# Nanobody substitutions against lumazine synthase

The target is bacterial 6,7-dimethyl-8-ribityllumazine synthase.

Target sequence: MREIKGRMDASGKRFVVIVSRWNELVTSALLSGALDELARHGEPEVEVIHVPGAWEIPAAASAAIEKKPPSAILALGCILQGETPHAGNLAAEVGSALMRMQVEKHLPIAWGILTPDSVEQALDRAGLKHGNKGREAALAAIEMADLLGRL

Starting nanobody, numbered sequentially along the chain: QVQLQESGGGLVQPGGSLRLSCAASGFTGNIVIMSWVRQAPGEGREWVSSIKTSDGKKYYDDSVKGRFTIARDNVKNTLYLLMDSLKSDDTAVYYCTTDLSVPGRPGLLTVWGQGTQVTVSS

Co-folded model of the target and the binder:
């Protein structure tokens, strides 16, 4: 029996972090958490791409892959469900596009997109500090980047 | 457009106190949340505290609870941060931010001030 497992080692790897600007109080916290987590696991090469909103994340991911594929991509954003009548559709469309890219390009794209009802809901639950989706996305990206390099 | 100007930073000894101010000018009626965010040299931005403009509810990062107080003067559109029991770890540039509701757009627009330096050293 042969078991293949990714290690939590980002050293020698390159990561692209795509972060949306709308709701920047939230998305900057996601970015800070992700960058801190990446640094803690080997200080990899990191490129940060800023886009207007979550809708633009798939386009930036696609362009980054075409230019120079990284070891993994982190998709960081915030979609306020109470502020747009179609927020659920937006998250689903973004998720579908990113999932397809992951499969077709054999490249991990970690999901760090929050869909809170409001900015204060995220703050009230301490979501920016505890359970930071940016940190969670970085951990997944590191493990998957290493795993795929072993296959 | 909203413009933010911080003041009140400076050099202080450990255990000391400072009061930061942030004056908001321009079209301020769409401000939903006002916040303080800090950044130490070589570090990422760290959220410190927020206040919701509609009801005055206040939020604090665990690292500053009991030591820092956020307050807002609605008449002057001025945000304050009263910092007590300062530690060397509190050394950073402190930014004032506002999150604005923009008609017809999803999400909030964040406006950043230029920052004011707080240095805690003996």
């Amino acid at each position: 029996m042969r078991e293949i497992k990714g290690r939590m080692d980002a050293s020698g790897k390159r990561f692209v972090v795509i972060v949306s600007r709308w709701n920047e109080l939230v998305t900057s916290a996601l970015l800070s958490g992700a960058l801190d987590e990446l640094a803690r696991h080997g200080e990899p090469e990191v490129e940060v791409i800023h886009v207007p909103g979550a809708w633009e994340i798939p386009a930036a991911a696609s362009a980054a892959i075409e230019k120079k594929p990284p070891s993994a991509i982190l998709a960081l954003g915030c979609i306020l469900q109470g502020e747009t009548p179609h927020a659920g559709n937006l998250a689903a469309e973004v998720g579908s596009a990113l999932m397809r890219m992951q499969v077709e390009k054999h490249l991990p794209i970690a999901w760090g997109i929050l869909t809170p009802d409001s900015v204060e809901q995220a703050l009230d639950r301490a979501g920016l500090k505890h359970g930071n989706k940016g940190r969670e996305a970085a951990l997944a990206a590191i493990e998957m980047a290493d795993l795929l390099g072993r296959l | 457009q909203v413009q933010l100007q911080e003041s009140g930073g400076g050099l202080v000894q450990p255990g000391g106190s400072l009061r930061l101010s942030c004056a908001a000018s321009g079209f301020t009626g769409n401000i939903v949340i006002m916040s303080w965010v800090r950044q130490a040299p070589g570090e990422g931005r760290e959220w410190v505290s927020s206040i919701k403009t509609s009801d005055g509810k206040k939020y604090y990062d665990d690292s500053v609870k009991g030591r820092f107080t956020i307050a807002r003067d609605n008449v002057k559109n001025t945000l304050y941060l009263l910092m007590d029991s300062l530690k060397s770890d509190d050394t950073a540039v402190y930014y004032c931010t506002t999150d604005l509701s923009v008609p017809g757009r999803p999400g909030l627009l964040t406006v950043w001030g230029q920052g004011t330096q707080v240095t805690v050293s003996s």

Every statement about binding here, like every structure, comes from a computed prediction rather than a measurement.

## Candidate 1

Problem: The starting nanobody is the first reference. What happens when its CDR3 takes G to T at position 107 and T to I at position 110?

Solution: Predicted affinity is lower, so the reference stays. Binder G107 only grazes target W22 and N23, while binder T110 hydrogen-bonds to the backbone of target L25. The candidate has no reliable pose. Isoleucine lacks the hydroxyl for that bond, but either substitution could be responsible.

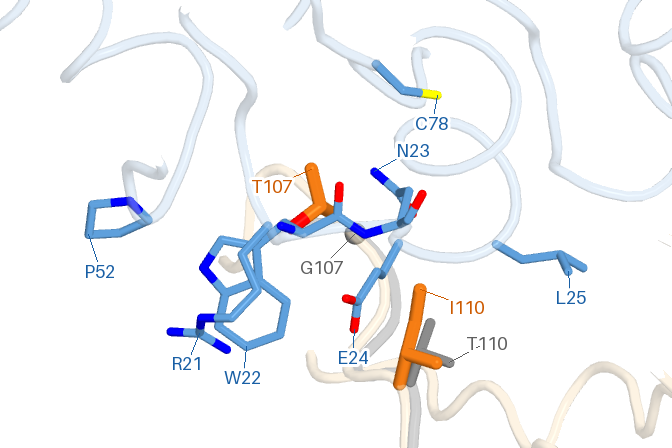
G to T at 107 and T to I at 110, overlaid on the reference pose, with old side chains gray, new ones orange, and target residues including W22, N23 and L25 blue. Throughout, dashed lines are the polar contacts of just the one model drawn; the discussion ignores those that don't recur across predictions.

## Candidate 2

Problem: How does the binder respond to N to S at position 30, in CDR1?

Solution: The substitution is computed to be unfavorable and is dropped. Binder N30 has no lasting contact with the target, and the serine version cannot be placed with confidence. The contacts do not explain this result.

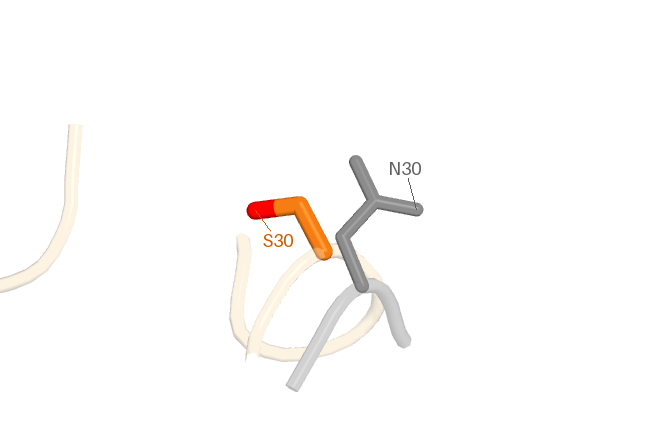
N to S at position 30, with no target residue near enough to draw.

## Candidate 3

Problem: What does Y to R at position 59, in the binder's CDR2, do?

Solution: It brings a predicted loss, and tyrosine stays. Binder Y59 rests against target L123 and D124. Arginine could in principle pair with the aspartate, but no dependable pose emerges. The aromatic ring may suit this partly hydrophobic patch better than a flexible, charged chain does.

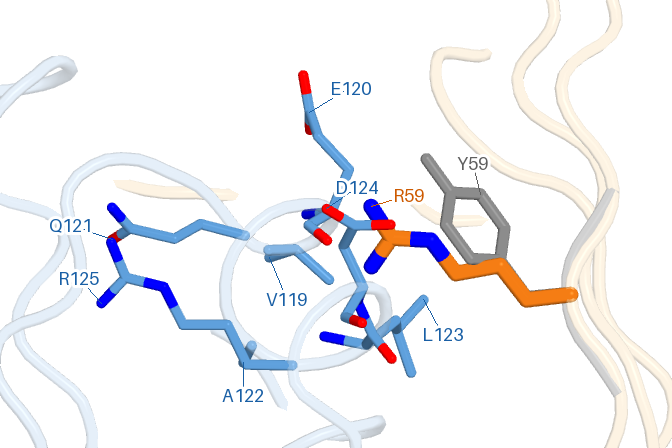
Y to R at position 59, overlaid on the reference pose near target E120, L123 and D124.

## Candidate 4

Problem: What follows from L to V at position 108, in the binder's CDR3?

Solution: Predicted affinity falls, leaving the reference unchanged. Binder L108 hydrogen-bonds through its backbone to target N23 and lies against target L80 and V119. Placement with valine is uncertain. Being shorter and branched nearer the backbone, valine may fail to reach those hydrophobic residues or may disturb the backbone bonding.

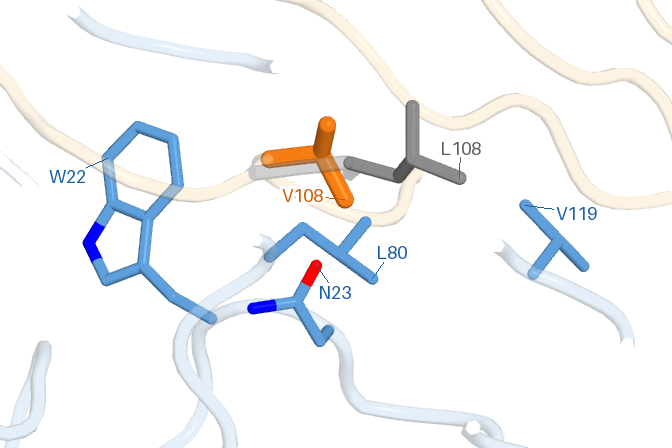
L to V at position 108, with target W22, N23, L80 and V119.

## Candidate 5

Problem: How does T to N at position 110, in the binder's CDR3, fare?

Solution: The result is a predicted loss, so threonine is retained. Binder T110 hydrogen-bonds to the backbone of target L25, whereas the asparagine version has no trustworthy pose. Asparagine can also form hydrogen bonds, which suggests that the site depends on threonine's particular reach and shape as well as its polarity.

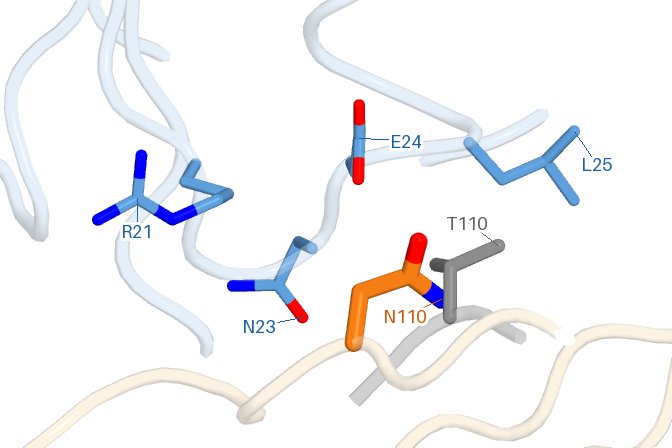
T to N at position 110, beside target N23, E24 and L25.

## Candidate 6

Problem: What if the binder combines K to I at position 57, in CDR2, with G to Y at position 107, in CDR3?

Solution: The pair is computed to be unfavorable and is set aside. Binder K57 only brushes target D124, as binder G107 does target W22 and N23. The new contacts cannot be established. Losing a positive charge near aspartate or crowding the loop with a ring could each matter.

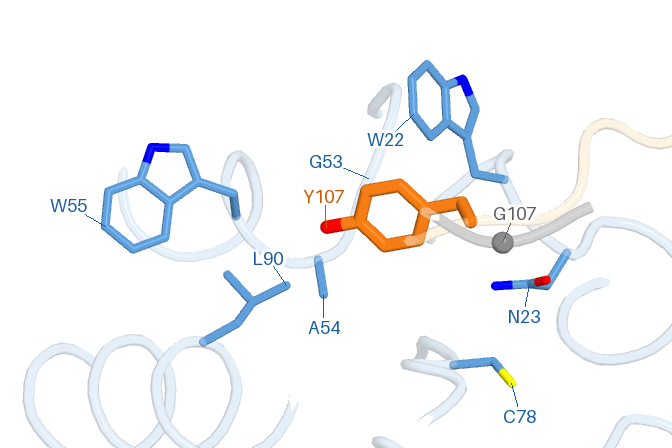
G to Y at position 107, with target residues including W22, N23 and W55.

## Candidate 7

Problem: What comes of Y to R at position 59 together with G to R at position 107 in the binder?

Solution: Predicted affinity is lower, and neither arginine is kept. Binder Y59 lies against target L123 and D124 and binder G107 skims target W22 and N23, but the candidate finds no convincing pose. R59 is already a predicted loss alone, and R107 does not rescue it.

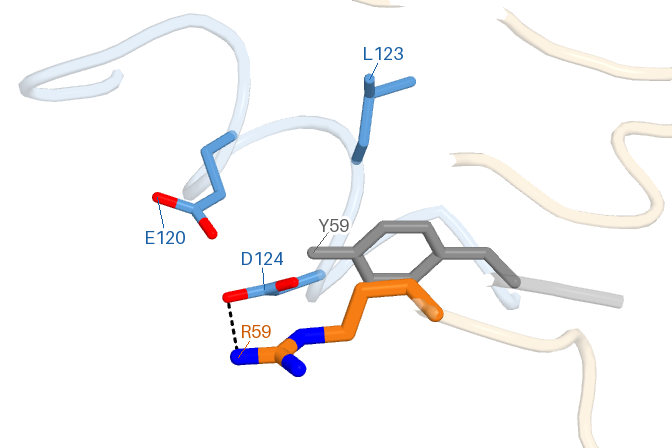
Y to R at position 59, with target E120, L123 and D124.

## Candidate 8

Problem: What is the effect of S to K at position 101, in the binder's CDR3?

Solution: Predicted affinity is higher, and this candidate becomes the reference. Binder S101 has no consistent partner, whereas K101 lies against target E83 and forms a salt bridge with it. Lysine's length and positive charge probably give the binder a new hold on this target loop. Nearby, binder P106 gains contact with target W22, and binder L108 picks up target E83 while losing target V119.

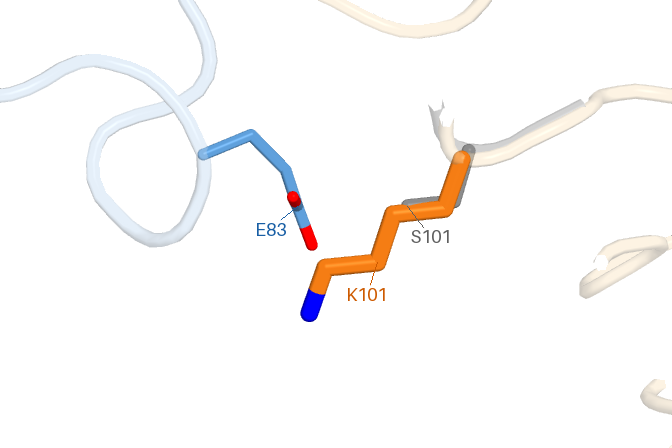
S to K at position 101, with target E83.

## Candidate 9

Problem: With K101 in place, how does the binder fare with N to S at position 30, in CDR1, and R to G at position 105, in CDR3?

Solution: Together they give a predicted gain, and both enter the reference. Binder position 30 has no stable target contact before or after. Binder R105 leans on target W22; G105 gives up that contact, and binder V102 now meets the tryptophan. Glycine may let the loop rearrange to present a hydrophobic side chain to the ring. S30 alone is a predicted loss on the starting design, which hints at G105 as the cause, but G105 is never tried alone.

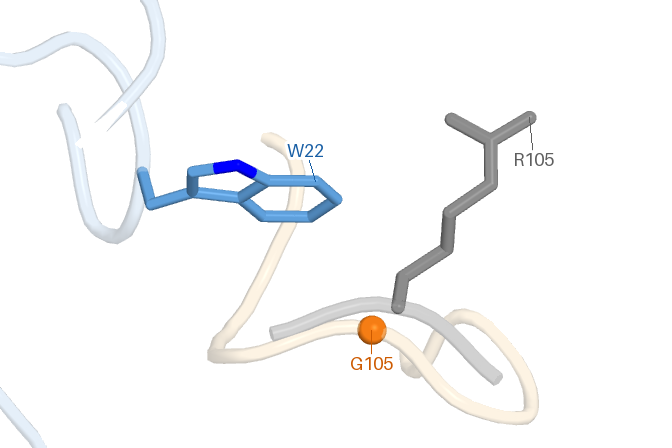
R to G at position 105, with target W22.

## Candidate 10

Problem: What happens with T to L at position 97 and D to L at position 99, both in the binder's CDR3?

Solution: Predicted affinity is far lower, and the reference holds. Binder T97 and D99 make only glancing contact with target L25 in the reference. Leucines might seem natural partners for it, yet the candidate cannot be reliably positioned. The polar side chains may support the loop in ways their target contacts do not reveal.

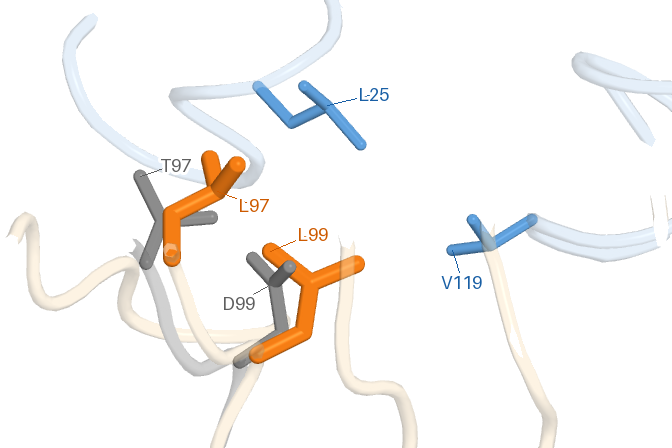
T to L at 97 and D to L at 99, with target L25 and V119.

## Candidate 11

Problem: How do L to F at position 108 and T to I at position 110, in CDR3, affect the binder?

Solution: They cause a large predicted loss and are discarded. In this reference, binder L108 bonds to target N23 and touches target L80 and V119, while binder T110 hydrogen-bonds to the backbone of target E24 and L25. No credible pose results. Phenylalanine may be too bulky and isoleucine has no hydroxyl, but their effects cannot be separated.

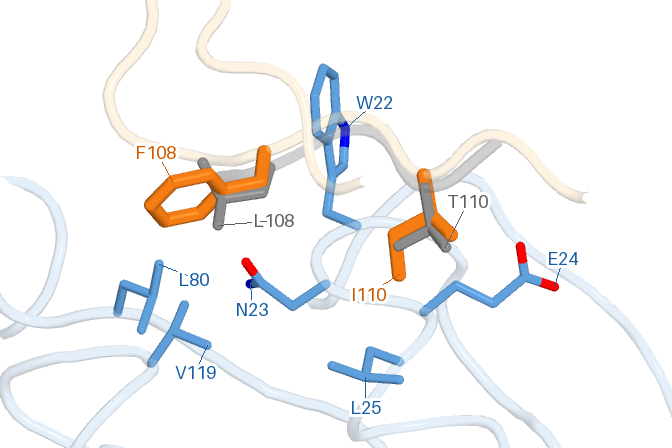
L to F at 108 and T to I at 110, overlaid on the reference pose with target N23, E24, L25, L80 and V119.

## Candidate 12

Problem: What if the binder takes I to L at position 33, in CDR1, and D to E at position 99, in CDR3?

Solution: The pair is computed to be favorable and defines the new reference. Binder L33 sits against target V119, just as I33 does. Binder E99 settles against target L25, which D99 only grazes, while binder W47 loses contact with target L128. Glutamate's extra methylene plausibly adds reach while preserving the charge, though either substitution may contribute.

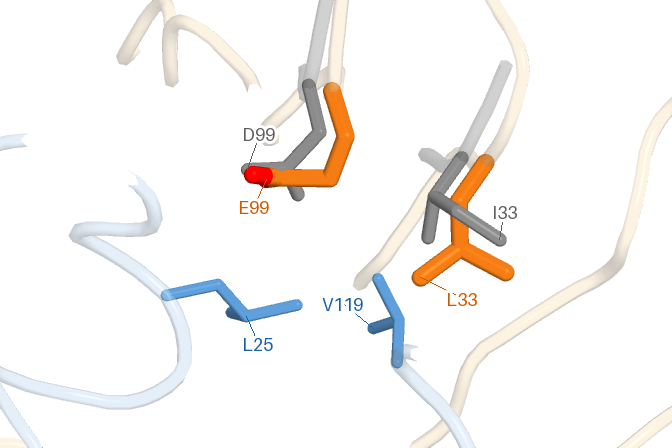
I to L at 33 and D to E at 99, with target L25 and V119.

## Candidate 13

Problem: What follows from E to D at position 99 and K to S at position 101, which restore the binder's starting residues there?

Solution: Predicted affinity drops, so E99 and K101 stay. Binder D99 scarcely reaches target L25, although binder W47 now contacts it. Binder S101 hydrogen-bonds to target E83 in place of lysine's salt bridge. These replacement contacts apparently do not make up for those of the longer side chains.

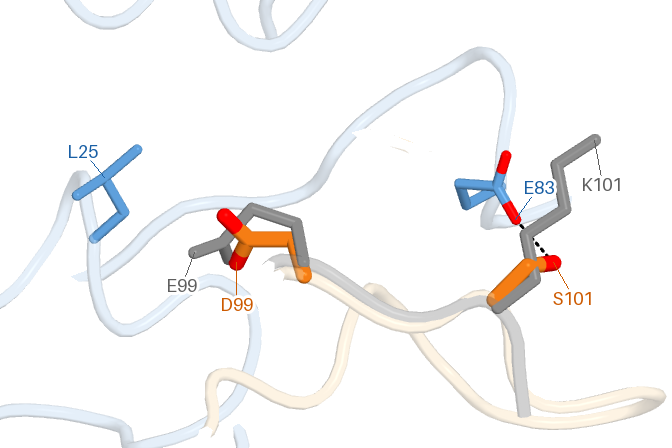
E to D at 99 and K to S at 101, with target L25 and E83.

## Candidate 14

Problem: What does E to L at position 99 of the binder do on its own?

Solution: It is computed to be strongly unfavorable, and glutamate remains. Binder E99 rests on target L25, but the leucine version has no well-defined pose. Hydrophobic contact alone seems insufficient here. The carboxylate shared by aspartate and glutamate may matter, although the contacts do not show why.

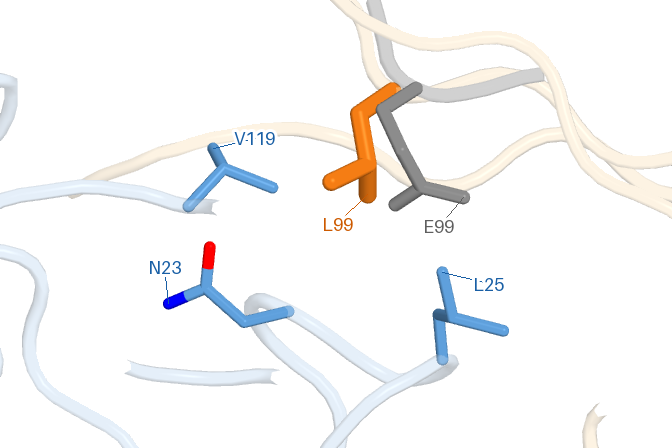
E to L at position 99, with target N23, L25 and V119.

## Candidate 15

Problem: How does the binder respond to L to T at position 33, in CDR1, with T to K at position 110, in CDR3?

Solution: A large predicted loss follows, and neither is adopted. Binder L33 contacts target V119, and binder T110 bonds to the backbone of target E24 and L25; where their replacements sit is uncertain. Threonine offers valine less hydrophobic surface, and lysine may be too long for the backbone site despite the nearby glutamate. Either could contribute.

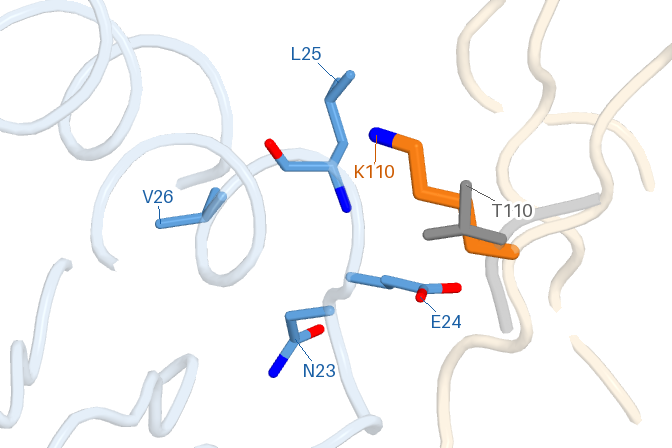
T to K at position 110, overlaid on the reference pose with target N23, E24, L25 and V26.

## Candidate 16

Problem: What comes of E to Y at position 99 and L to W at position 108, both in the binder's CDR3?

Solution: Predicted affinity is much lower, so the reference stands. Binder E99 meets target L25, while binder L108 bonds to target N23 and fits among target L80, E83 and V119. The candidate cannot be placed reliably. Large aromatic rings may overfill these sites, though the pair does not reveal tryptophan's own effect.

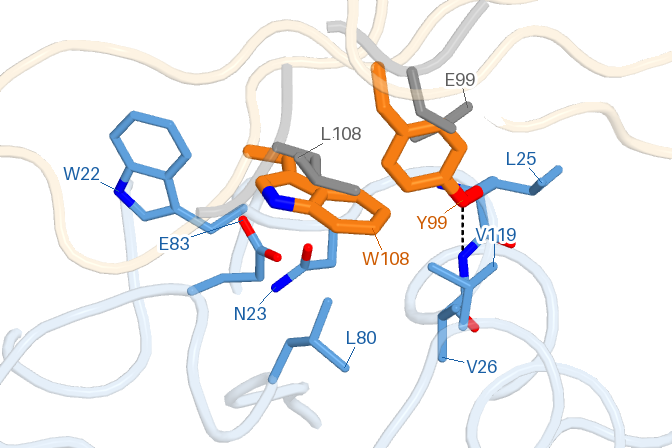
E to Y at 99 and L to W at 108, with target N23, L25, L80, E83 and V119.

## Candidate 17

Problem: What is the effect of L to R at position 33, in the binder's CDR1?

Solution: The predicted loss is large, and leucine is kept. Binder L33 lies against target V119, whereas R33 holds no persistent contact with the target. A long, charged side chain is probably a poor partner for this small hydrophobic residue, which both leucine and isoleucine can cover.

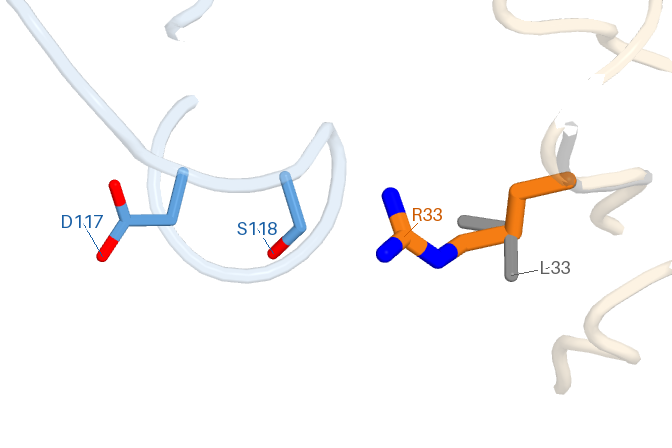
L to R at position 33, with the reference binder overlaid on the candidate's pose near target D117 and S118.

## Candidate 18

Problem: How does E to Y at position 99 of the binder fare alone?

Solution: It is computed to be highly unfavorable, and the reference is unchanged. Binder E99 contacts target L25, while the tyrosine version yields no dependable pose. Y99 is thus enough for a large predicted loss without W108. As with leucine, removing the acidic group may be the cause, perhaps compounded by bulk.

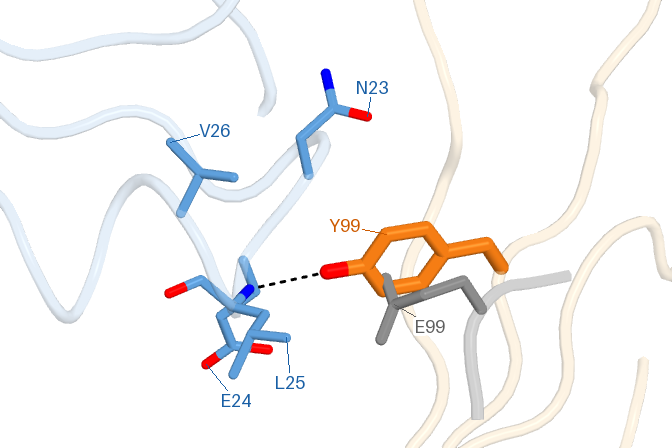
E to Y at position 99, with target N23, E24, L25 and V26.

## The final design

The best design is candidate 12, with far higher predicted affinity than the start and a confidently modelled interface. It carries N to S at position 30, I to L at position 33, D to E at position 99, S to K at position 101 and R to G at position 105.

Final sequence: QVQLQESGGGLVQPGGSLRLSCAASGFTGSIVLMSWVRQAPGEGREWVSSIKTSDGKKYYDDSVKGRFTIARDNVKNTLYLLMDSLKSDDTAVYYCTTELKVPGGPGLLTVWGQGTQVTVSS

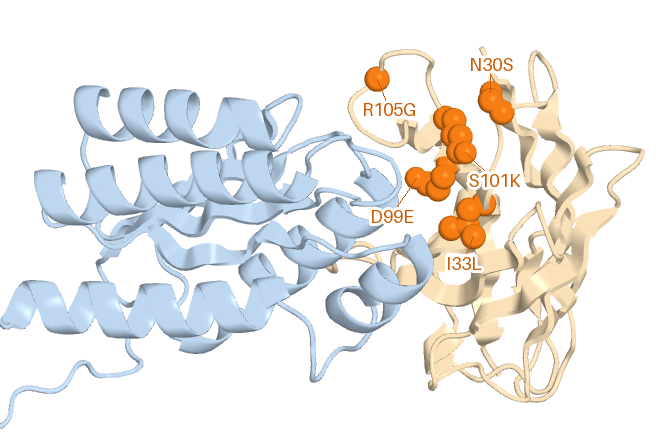
The whole final complex, with the target pale blue, the binder pale orange and the side chains that differ from the start as orange spheres.

## What this target wants from a binder

The predictions favor a CDR3 fitted closely to target W22 through L25. Binder position 108 suits leucine, which bonds through its backbone to target N23 and contacts target L80, E83 and V119. Position 110 suits threonine, a compact partner for the backbone of target E24 and L25. Glutamate is preferred at binder position 99, against target L25, and lysine at 101, paired with target E83. With glycine at 105, binder V102 and P106 cover target W22, and the P106 backbone bonds to target T84.

Outside CDR3, the models favor an aliphatic side chain at binder position 33, against target V119, and tyrosine at 59, which ends up against target E120. Binder S35, R45, W47 and W112 contact target L25, S32, L123 and E24 respectively, but no substitutions test them.

The predictions argue against arginine at binder position 33 or 59, leucine or tyrosine at 99, valine at 108 and asparagine at 110. Aromatics at 108, isoleucine or lysine at 110 and replacements for G107 appear only in pairs computed to be unfavorable, so the case against each is less certain.